# Substitutions in an antibody Fv against MreC

The target was the rod shape-determining protein MreC from Lactiplantibacillus.

Target sequence: MTIISVGDRVTYPSVMSAGQLIIAGGVGKVVEIKPDLFGKSSRRIAVVEASGRKFEIFISALSQVN

Starting Fv, numbered sequentially along each chain: VH: EVQLVQSGAEVKKPGSSVKVSCKASGYSFTDTYMHWVRQAPGQGLEWIGEIDPEDDETKYNQKFKDRATLTVDKSTSTAYMELSSLRSEDTAVYYCARDLPVQPYIGMAVWGQGTLVTVSS VL: DIQMTQSPSSVSASVGDRVTITCKASQSISNYLAWYQQKPGKSPKLLIYKAGNLFSGVPSRFSDSGSGTDFTLTISSLQPEDFATYFCQQDNSFPLTFGGGTKVEIK

Backbone model:
Amino acid sequence: MTIISVGDRVTYPSVMSAGQLIIAGGVGKVVEIKPDLFGKSSRRIAVVEASGRKFEIFISALSQVN
Amino acid sequence: EVQLVQSGAEVKKPGSSVKVSCKASGYSFTDTYMHWVRQAPGQGLEWIGEIDPEDDETKYNQKFKDRATLTVDKSTSTAYMELSSLRSEDTAVYYCARDLPVQPYIGMAVWGQGTLVTVSS
Amino acid sequence: DIQMTQSPSSVSASVGDRVTITCKASQSISNYLAWYQQKPGKSPKLLIYKAGNLFSGVPSRFSDSGSGTDFTLTISSLQPEDFATYFCQQDNSFPLTFGGGTKVEIK
Repeated sequence: MTIISVGDRVTYPSVMSAGQLIIAGGVGKVVEIKPDLFGKSSRRIAVVEASGRKFEIFISALSQVN
Repeated sequence: EVQLVQSGAEVKKPGSSVKVSCKASGYSFTDTYMHWVRQAPGQGLEWIGEIDPEDDETKYNQKFKDRATLTVDKSTSTAYMELSSLRSEDTAVYYCARDLPVQPYIGMAVWGQGTLVTVSS
Repeated sequence: DIQMTQSPSSVSASVGDRVTITCKASQSISNYLAWYQQKPGKSPKLLIYKAGNLFSGVPSRFSDSGSGTDFTLTISSLQPEDFATYFCQQDNSFPLTFGGGTKVEIK
């Protein structure tokens, strides 16, 4: 698996809930990486910026573009 | 559309085991955790545990650690909860539920329809 | 384990009333609190997450306040579809724990 780092371009999935699109999938840039709070898993959280907006997402849902 | 569809109601005798399934669709199964929560009739909600489908890592409420087993089958996008040594107080509706992978820790955004497990002599 | 204490256990109210439900954690949970609505025979539905954040599709009459240990859920003008049981849930520490619920009933 490729290591995702701050500065990487990534693809992220579309996410739906309750019949509403939460975020349309696309390409963004990783601007921060945070640890998994509470030790729930080895997963890490990326802050991704796309189209001037930021959101948090598990790194496992991302694919590196570069 | 994201959906979690659970197996049907079960009637069990004390001392036996039950295995409830939860089939996921509409998302990449390994993108986030699956939780299991139960609710006894007329009562509140009780967290049993969670499993990370990526690596099968589990966390259990200590109350259930010796009797509950959470597993997944990635090939069918199905999560399972098995509870052994059943007692009458295990009578409850059992739910699977998941977070969204976007904005983690937003709570359990998607829930299955619930599976009634009745334990009686 | 972090105990979540909800009050009141039930509320009788009329359509249009302002309803406030409280939730107290036995130790600080920062802002890692969620609120759920549950109708009889149905699965819970997420209303508010990470304290203060309204989940997608939830009406703006729902809001919350608080951080640390003391939290409130407010329904500013109760509607017929809001008669349900409400649960808080902390997501700060394992095991994840829920409040005992508050049943909102028609007066």

All structures and binding outcomes here were predicted by computation, not measured.

## Mutant 1: light-chain N92Y

Light-chain N92, in CDR-L3, only grazed target F38. With tyrosine there, predicted binding was reduced, and the starting Fv remained the parent sequence. The mutant could not be placed reliably on MreC, so it was unclear why a ring next to a phenylalanine did not help.

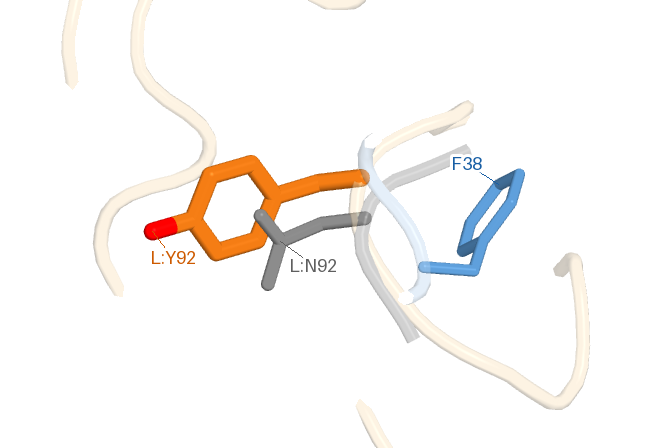
Light-chain N92Y near target F38, with the old side chain in gray, the new one in orange and the target in blue. Only one of the repeated predictions is pictured each time, with dashes for its possible hydrogen bonds; the discussion ignores those that don't recur across predictions.

## Mutant 2: heavy-chain E54Y

Heavy-chain E54, in CDR-H2, made marginal contact with target R43 and S60. Tyrosine brought a predicted loss and was dropped. No dependable structure emerged, but removing a negative charge near an arginine may have cost some electrostatic attraction, which does not require close packing.

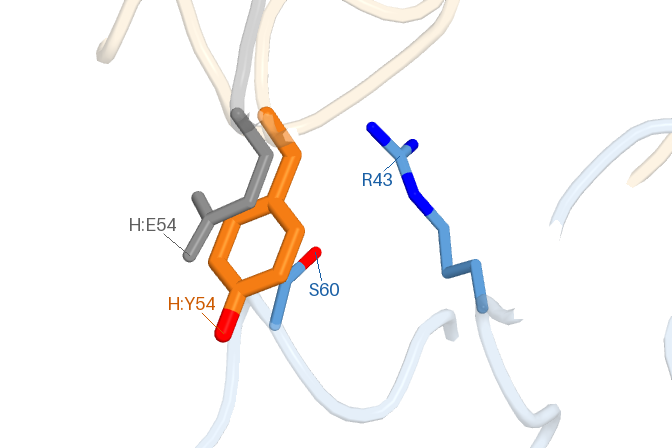
Heavy-chain E54Y beside target R43 and S60.

## Mutant 3: heavy-chain D31W

In CDR-H1, heavy-chain D31 made a backbone hydrogen bond to target R43 and rested against A61. Predicted binding was essentially unchanged with tryptophan, and the parent sequence stayed. The new contacts were uncertain. A backbone bond needs no particular side chain, which might explain the tolerance.

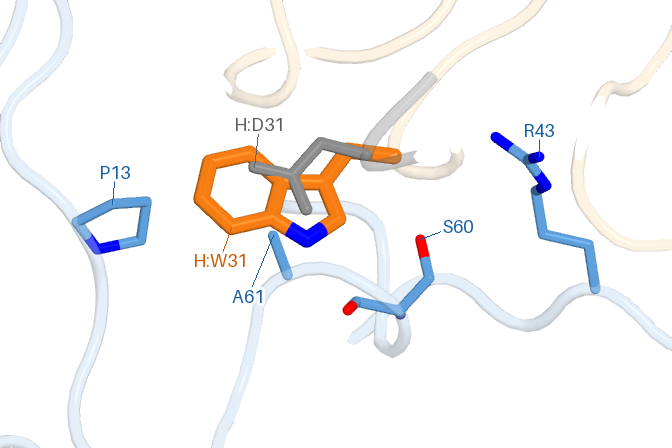
Heavy-chain D31W with target P13, R43, S60 and A61.

## Mutant 4: heavy-chain T32S

Heavy-chain T32, also in CDR-H1, lay against target F58. Serine reduced predicted binding and was not kept. The modelled complex was too uncertain to interpret, but serine lacks threonine's methyl group, which may have supported the phenyl ring or the shape of the loop.

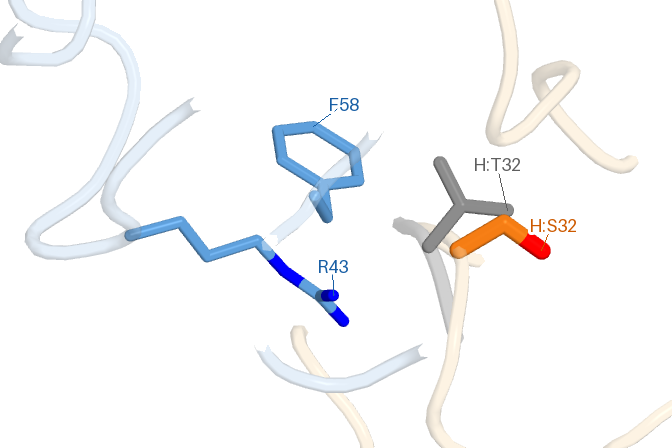
Heavy-chain T32S near target R43 and F58.

## Mutant 5: heavy-chain T32I/P104W and light-chain K50N

Heavy-chain T32 touched target F58, while heavy-chain P104 in CDR-H3 nestled against target I45, E56, I57 and F58. Light-chain K50, in CDR-L2, formed a salt bridge with target E56.

The combination gave a predicted loss and was discarded. Its binding geometry was unresolved. Tryptophan may have been too bulky for the proline's site, and neutral asparagine could not preserve the salt bridge, but neither effect was isolated.

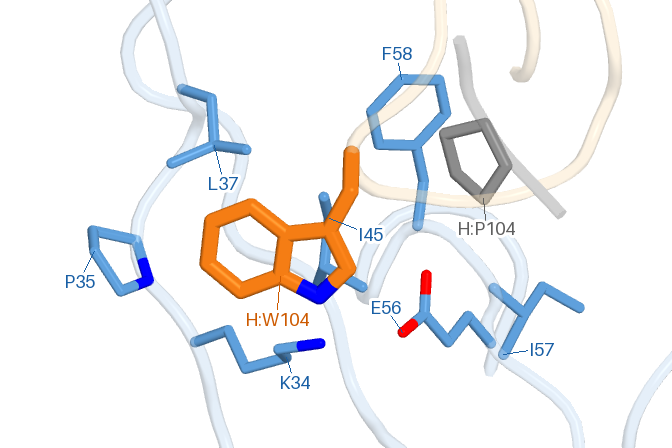
Heavy-chain P104W laid onto the parent's pose, among target residues including I45, E56, I57 and F58.

## Mutant 6: heavy-chain T32N/P101I and light-chain N92K

Heavy-chain P101, in CDR-H3, contacted target V15 and shared a backbone-to-backbone hydrogen bond with F58. Heavy-chain T32 also met target F58, and light-chain N92 brushed target F38.

Predicted binding was reduced, so the parent sequence stood. No trustworthy arrangement was found. Losing proline's rigidity or putting a polar amide against a phenyl ring could have contributed.

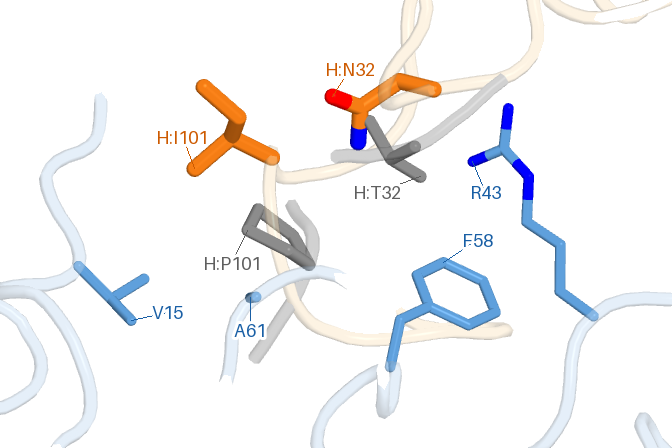
Heavy-chain T32N/P101I with target V15, R43, F58 and A61.

## Mutant 7: heavy-chain L100G and light-chain Y32F/D91E

Heavy-chain L100, in CDR-H3, covered target V15 and I22. Light-chain Y32, in CDR-L1, leaned on target L37 and F38, and light-chain D91, in CDR-L3, formed a salt bridge with target K40.

The result was a predicted loss, and none was kept. Without a reliable structure, the cause stayed open. Glycine removed a hydrophobic side chain and probably loosened the loop, phenylalanine lacked the hydroxyl, and the longer glutamate may have misplaced the charge.

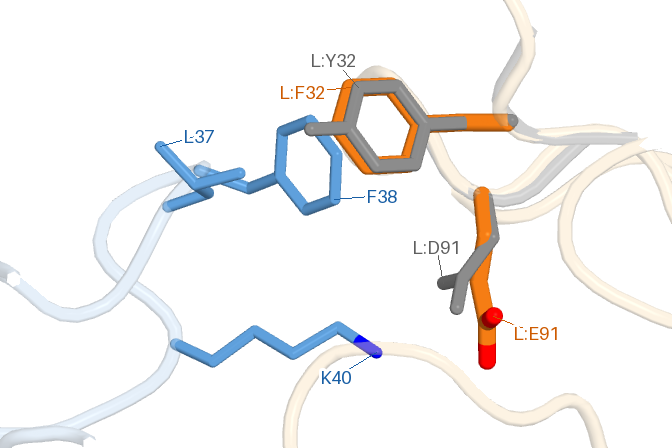
Light-chain Y32F/D91E laid onto the parent's pose, beside target L37, F38 and K40.

## Mutant 8: heavy-chain T30E/V102Y

Heavy-chain T30, in CDR-H1, made a backbone hydrogen bond to target R43. Heavy-chain V102, in CDR-H3, sat among target V15, I23, F55 and I57. Predicted binding was improved, and this mutant became the parent sequence.

Heavy-chain E30 kept the backbone bond. Heavy-chain Y102 lay against target P13, I57 and A61 and bonded backbone to backbone with F58, while heavy-chain Q103 picked up target F55 and I57. Heavy-chain E1 also reached target A18, although heavy-chain D31 and T32 lost their firm contacts. CDR-H3 seemed to have shifted to cover the hydrophobic surface differently, but neither substitution was tested alone.

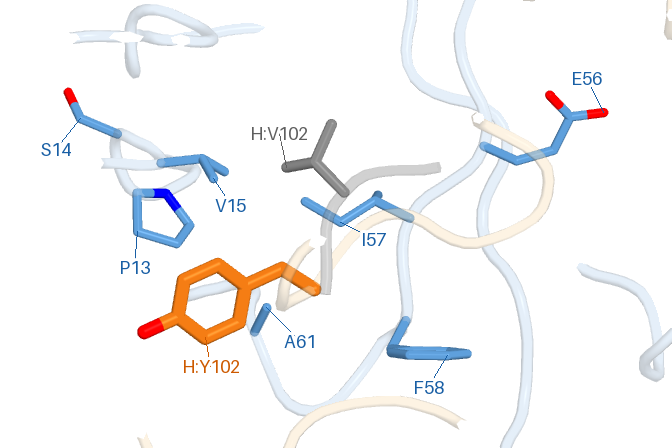
Heavy-chain V102Y among target residues including P13, V15, I57, F58 and A61.

## Mutant 9: heavy-chain D31Y/T32I

Heavy-chain D31 and T32 now only skimmed target R43 and F58. Replacing both led to a predicted loss, and the pair was dropped. The new contacts could not be established. Every mutant that replaced heavy-chain T32 had fared worse, suggesting that threonine suited this loop, though only serine was tried separately.

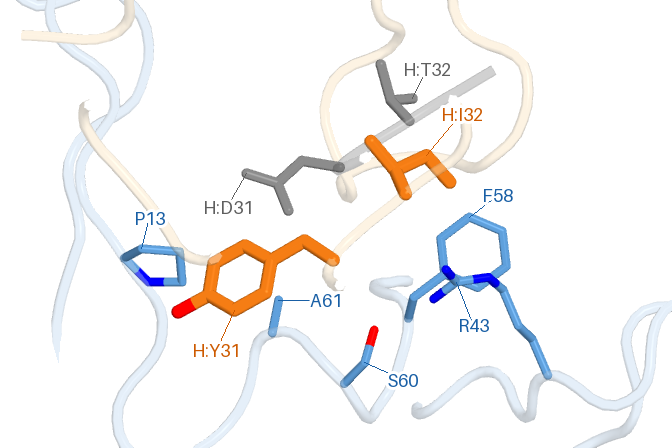
Heavy-chain D31Y/T32I with target P13, R43, F58, S60 and A61.

## Mutant 10: light-chain F94L

Light-chain F94, in CDR-L3, had touched target K40 in the starting Fv but had no consistent contact in the current parent sequence. Leucine produced a predicted gain and was carried forward. It settled against target K40, perhaps because a smaller aliphatic group fitted the lysine's hydrocarbon stem better than a rigid ring did.

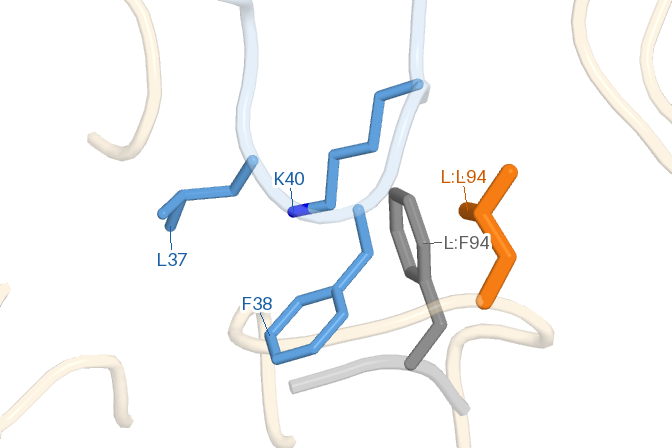
Light-chain F94L near target L37, F38 and K40.

## Mutant 11: heavy-chain L100S

Heavy-chain L100 still rested on target V15 and I22. With serine, predicted binding was reduced, and the parent sequence was retained.

Serine made only glancing contact with target V15 and S17, so lost hydrophobic packing was a likely cause. Contacts also shifted elsewhere: heavy-chain E30 lost its bond to target R43, and heavy-chain Y33 switched its hydrogen bond from target D36 to S41.

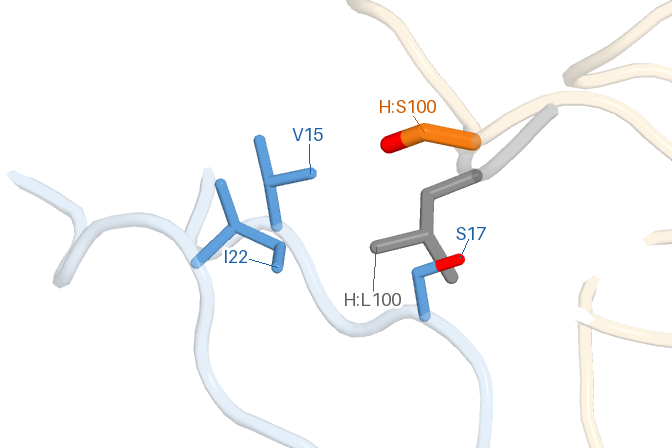
Heavy-chain L100S with target V15, S17 and I22.

## Mutant 12: heavy-chain L100S/Q103M and light-chain N92Y

In CDR-H3, heavy-chain L100 contacted target V15 and I22, and heavy-chain Q103 lay against target I23, F55 and I57. Light-chain N92 was just within reach of target L37, F38 and K40. Together the substitutions improved predicted binding, and all three entered the parent sequence.

Heavy-chain M103 packed against target V15, I22, F55 and I57, while heavy-chain S100 hardly engaged the target. Light-chain Y92 met target L37 and F38, and heavy-chain Y102 gained target V15.

Flexible, nonpolar methionine plausibly suited this patch better than glutamine and covered what leucine had vacated. It was never tested alone, however. The other two substitutions had each given a predicted loss singly, so their effects may have depended on context.

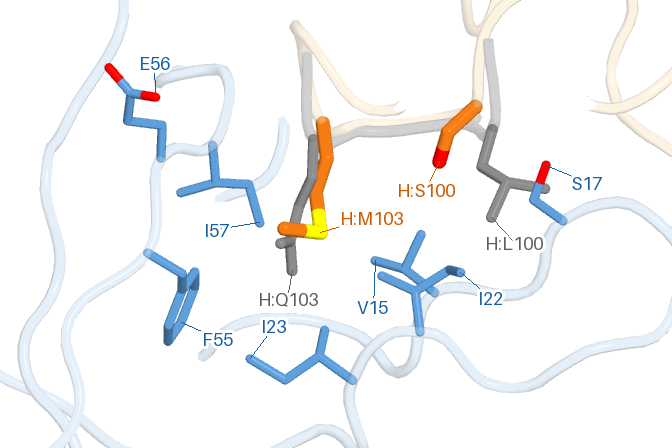
Heavy-chain L100S/Q103M among target residues including V15, I22, F55 and I57.

## Mutant 13: heavy-chain P101I/M103W and light-chain D91Q

Heavy-chain P101 now touched target M16, and heavy-chain M103 occupied the patch of target V15, I22, F55 and I57. Light-chain D91 held target K40 through a salt bridge and a backbone hydrogen bond.

The predicted loss was large, and the mutant was discarded. No credible binding mode emerged. A less constrained loop, an oversized ring in the methionine's site and the missing charge could all have played a part.

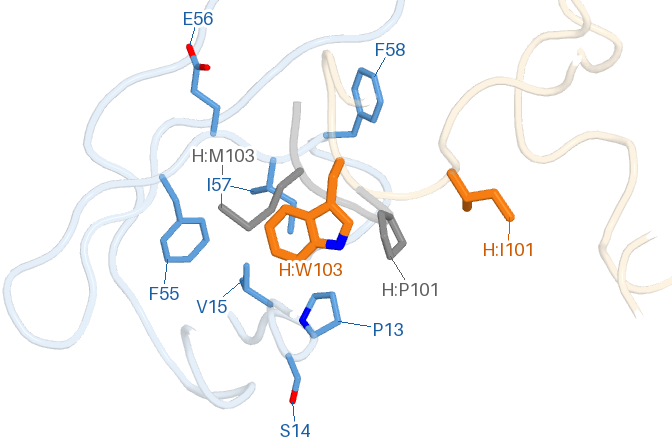
Heavy-chain P101I/M103W among target residues including V15, F55, I57 and F58.

## Mutant 14: light-chain Y92L

Light-chain Y92 lay across target L37 and F38. Leucine left predicted binding about unchanged, so tyrosine stayed in the parent sequence. The leucine contacted only target F38, suggesting that an aromatic ring was not essential here.

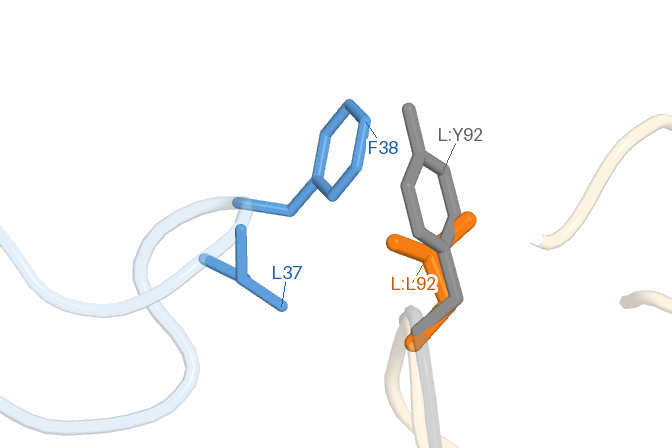
Light-chain Y92L beside target L37 and F38.

## Mutant 15: heavy-chain M103L/P104S and light-chain Y92S

Heavy-chain M103 covered target V15, I22, F55 and I57, and heavy-chain P104 met target I45, E56, I57 and F58. Light-chain Y92 touched target L37 and F38. Predicted binding was reduced, and the set was not adopted.

Heavy-chain L103 exchanged target F55 for I23. Heavy-chain S104 hydrogen-bonded to target D36 and made a backbone bond to K40, but of the proline's packing partners it kept only F58. Light-chain S92 scarcely reached target F38, and heavy-chain Y105 lost its bond to target D36. The new polar contacts apparently did not repay the lost packing.

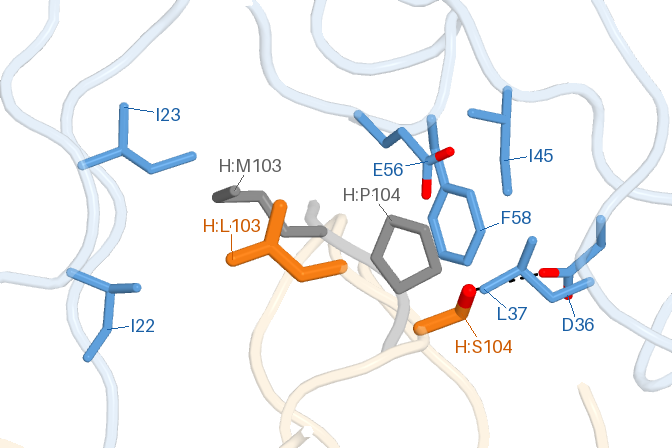
Heavy-chain M103L/P104S among target residues including I22, I23, D36, I45 and F58.

## Mutant 16: heavy-chain Y33S

Heavy-chain Y33, in CDR-H1, hydrogen-bonded to target S41 and pressed against S41, R43 and F58. Serine gave a predicted gain and was kept.

It made no persistent target contact. Heavy-chain K59 regained a hydrogen bond to the backbone of target K40, while heavy-chain E57 lost one to target S42. These contacts did not clearly explain the result, though removing the ring may have let that target loop settle more comfortably.

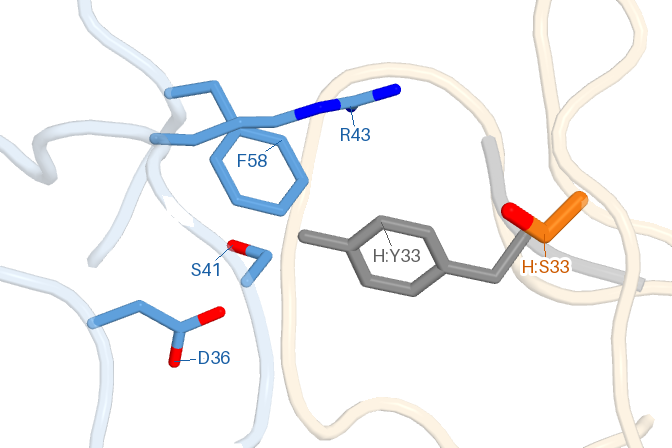
Heavy-chain Y33S with target D36, S41, R43 and F58.

## The final Fv

Mutant 16 was the best design overall, carrying heavy-chain T30E/Y33S/L100S/V102Y/Q103M and light-chain N92Y/F94L. Its predicted binding was greatly improved over the start, and its interface was modelled with confidence.

Final sequence: VH: EVQLVQSGAEVKKPGSSVKVSCKASGYSFEDTSMHWVRQAPGQGLEWIGEIDPEDDETKYNQKFKDRATLTVDKSTSTAYMELSSLRSEDTAVYYCARDSPYMPYIGMAVWGQGTLVTVSS VL: DIQMTQSPSSVSASVGDRVTITCKASQSISNYLAWYQQKPGKSPKLLIYKAGNLFSGVPSRFSDSGSGTDFTLTISSLQPEDFATYFCQQDYSLPLTFGGGTKVEIK

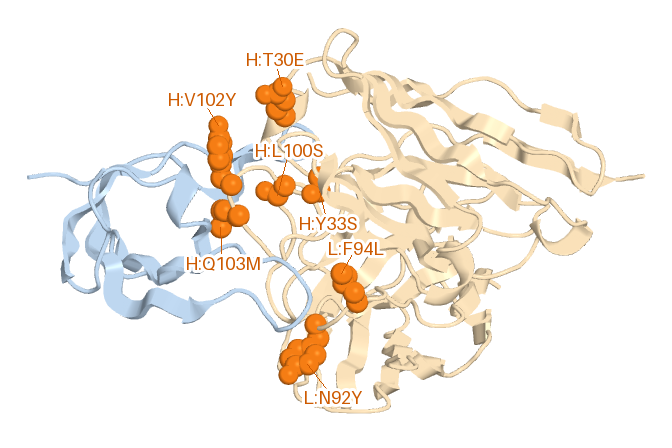
The final complex, with MreC in pale blue, the Fv in pale orange and the side chains that differ from the start as orange spheres.

## What the predictions favored against MreC

The predictions favored a CDR-H3 that covered the target's hydrophobic strands around V15, I22, I45, F55, I57 and F58. On the heavy chain, that meant an aromatic Y102, a flexible nonpolar M103 and a compact P104, followed by Y105 hydrogen-bonding to target D36.

Complementary charges surrounded this core: heavy-chain D52 with target R43, light-chain K50 with target E56, and light-chain D91 with target K40. Leucine was preferred to phenylalanine at light-chain 94, tyrosine and leucine served about equally at light-chain 92, and a small serine was preferred to tyrosine at heavy-chain 33.

The predictions disfavored heavy-chain T32S and E54Y, as well as shrinking heavy-chain L100 without other hydrophobic cover for target V15 and I22. Mutants that replaced heavy-chain P101 or P104, put tryptophan at heavy-chain 103 or 104, or altered the light-chain salt bridges also showed predicted losses, although those substitutions were only tested in combinations.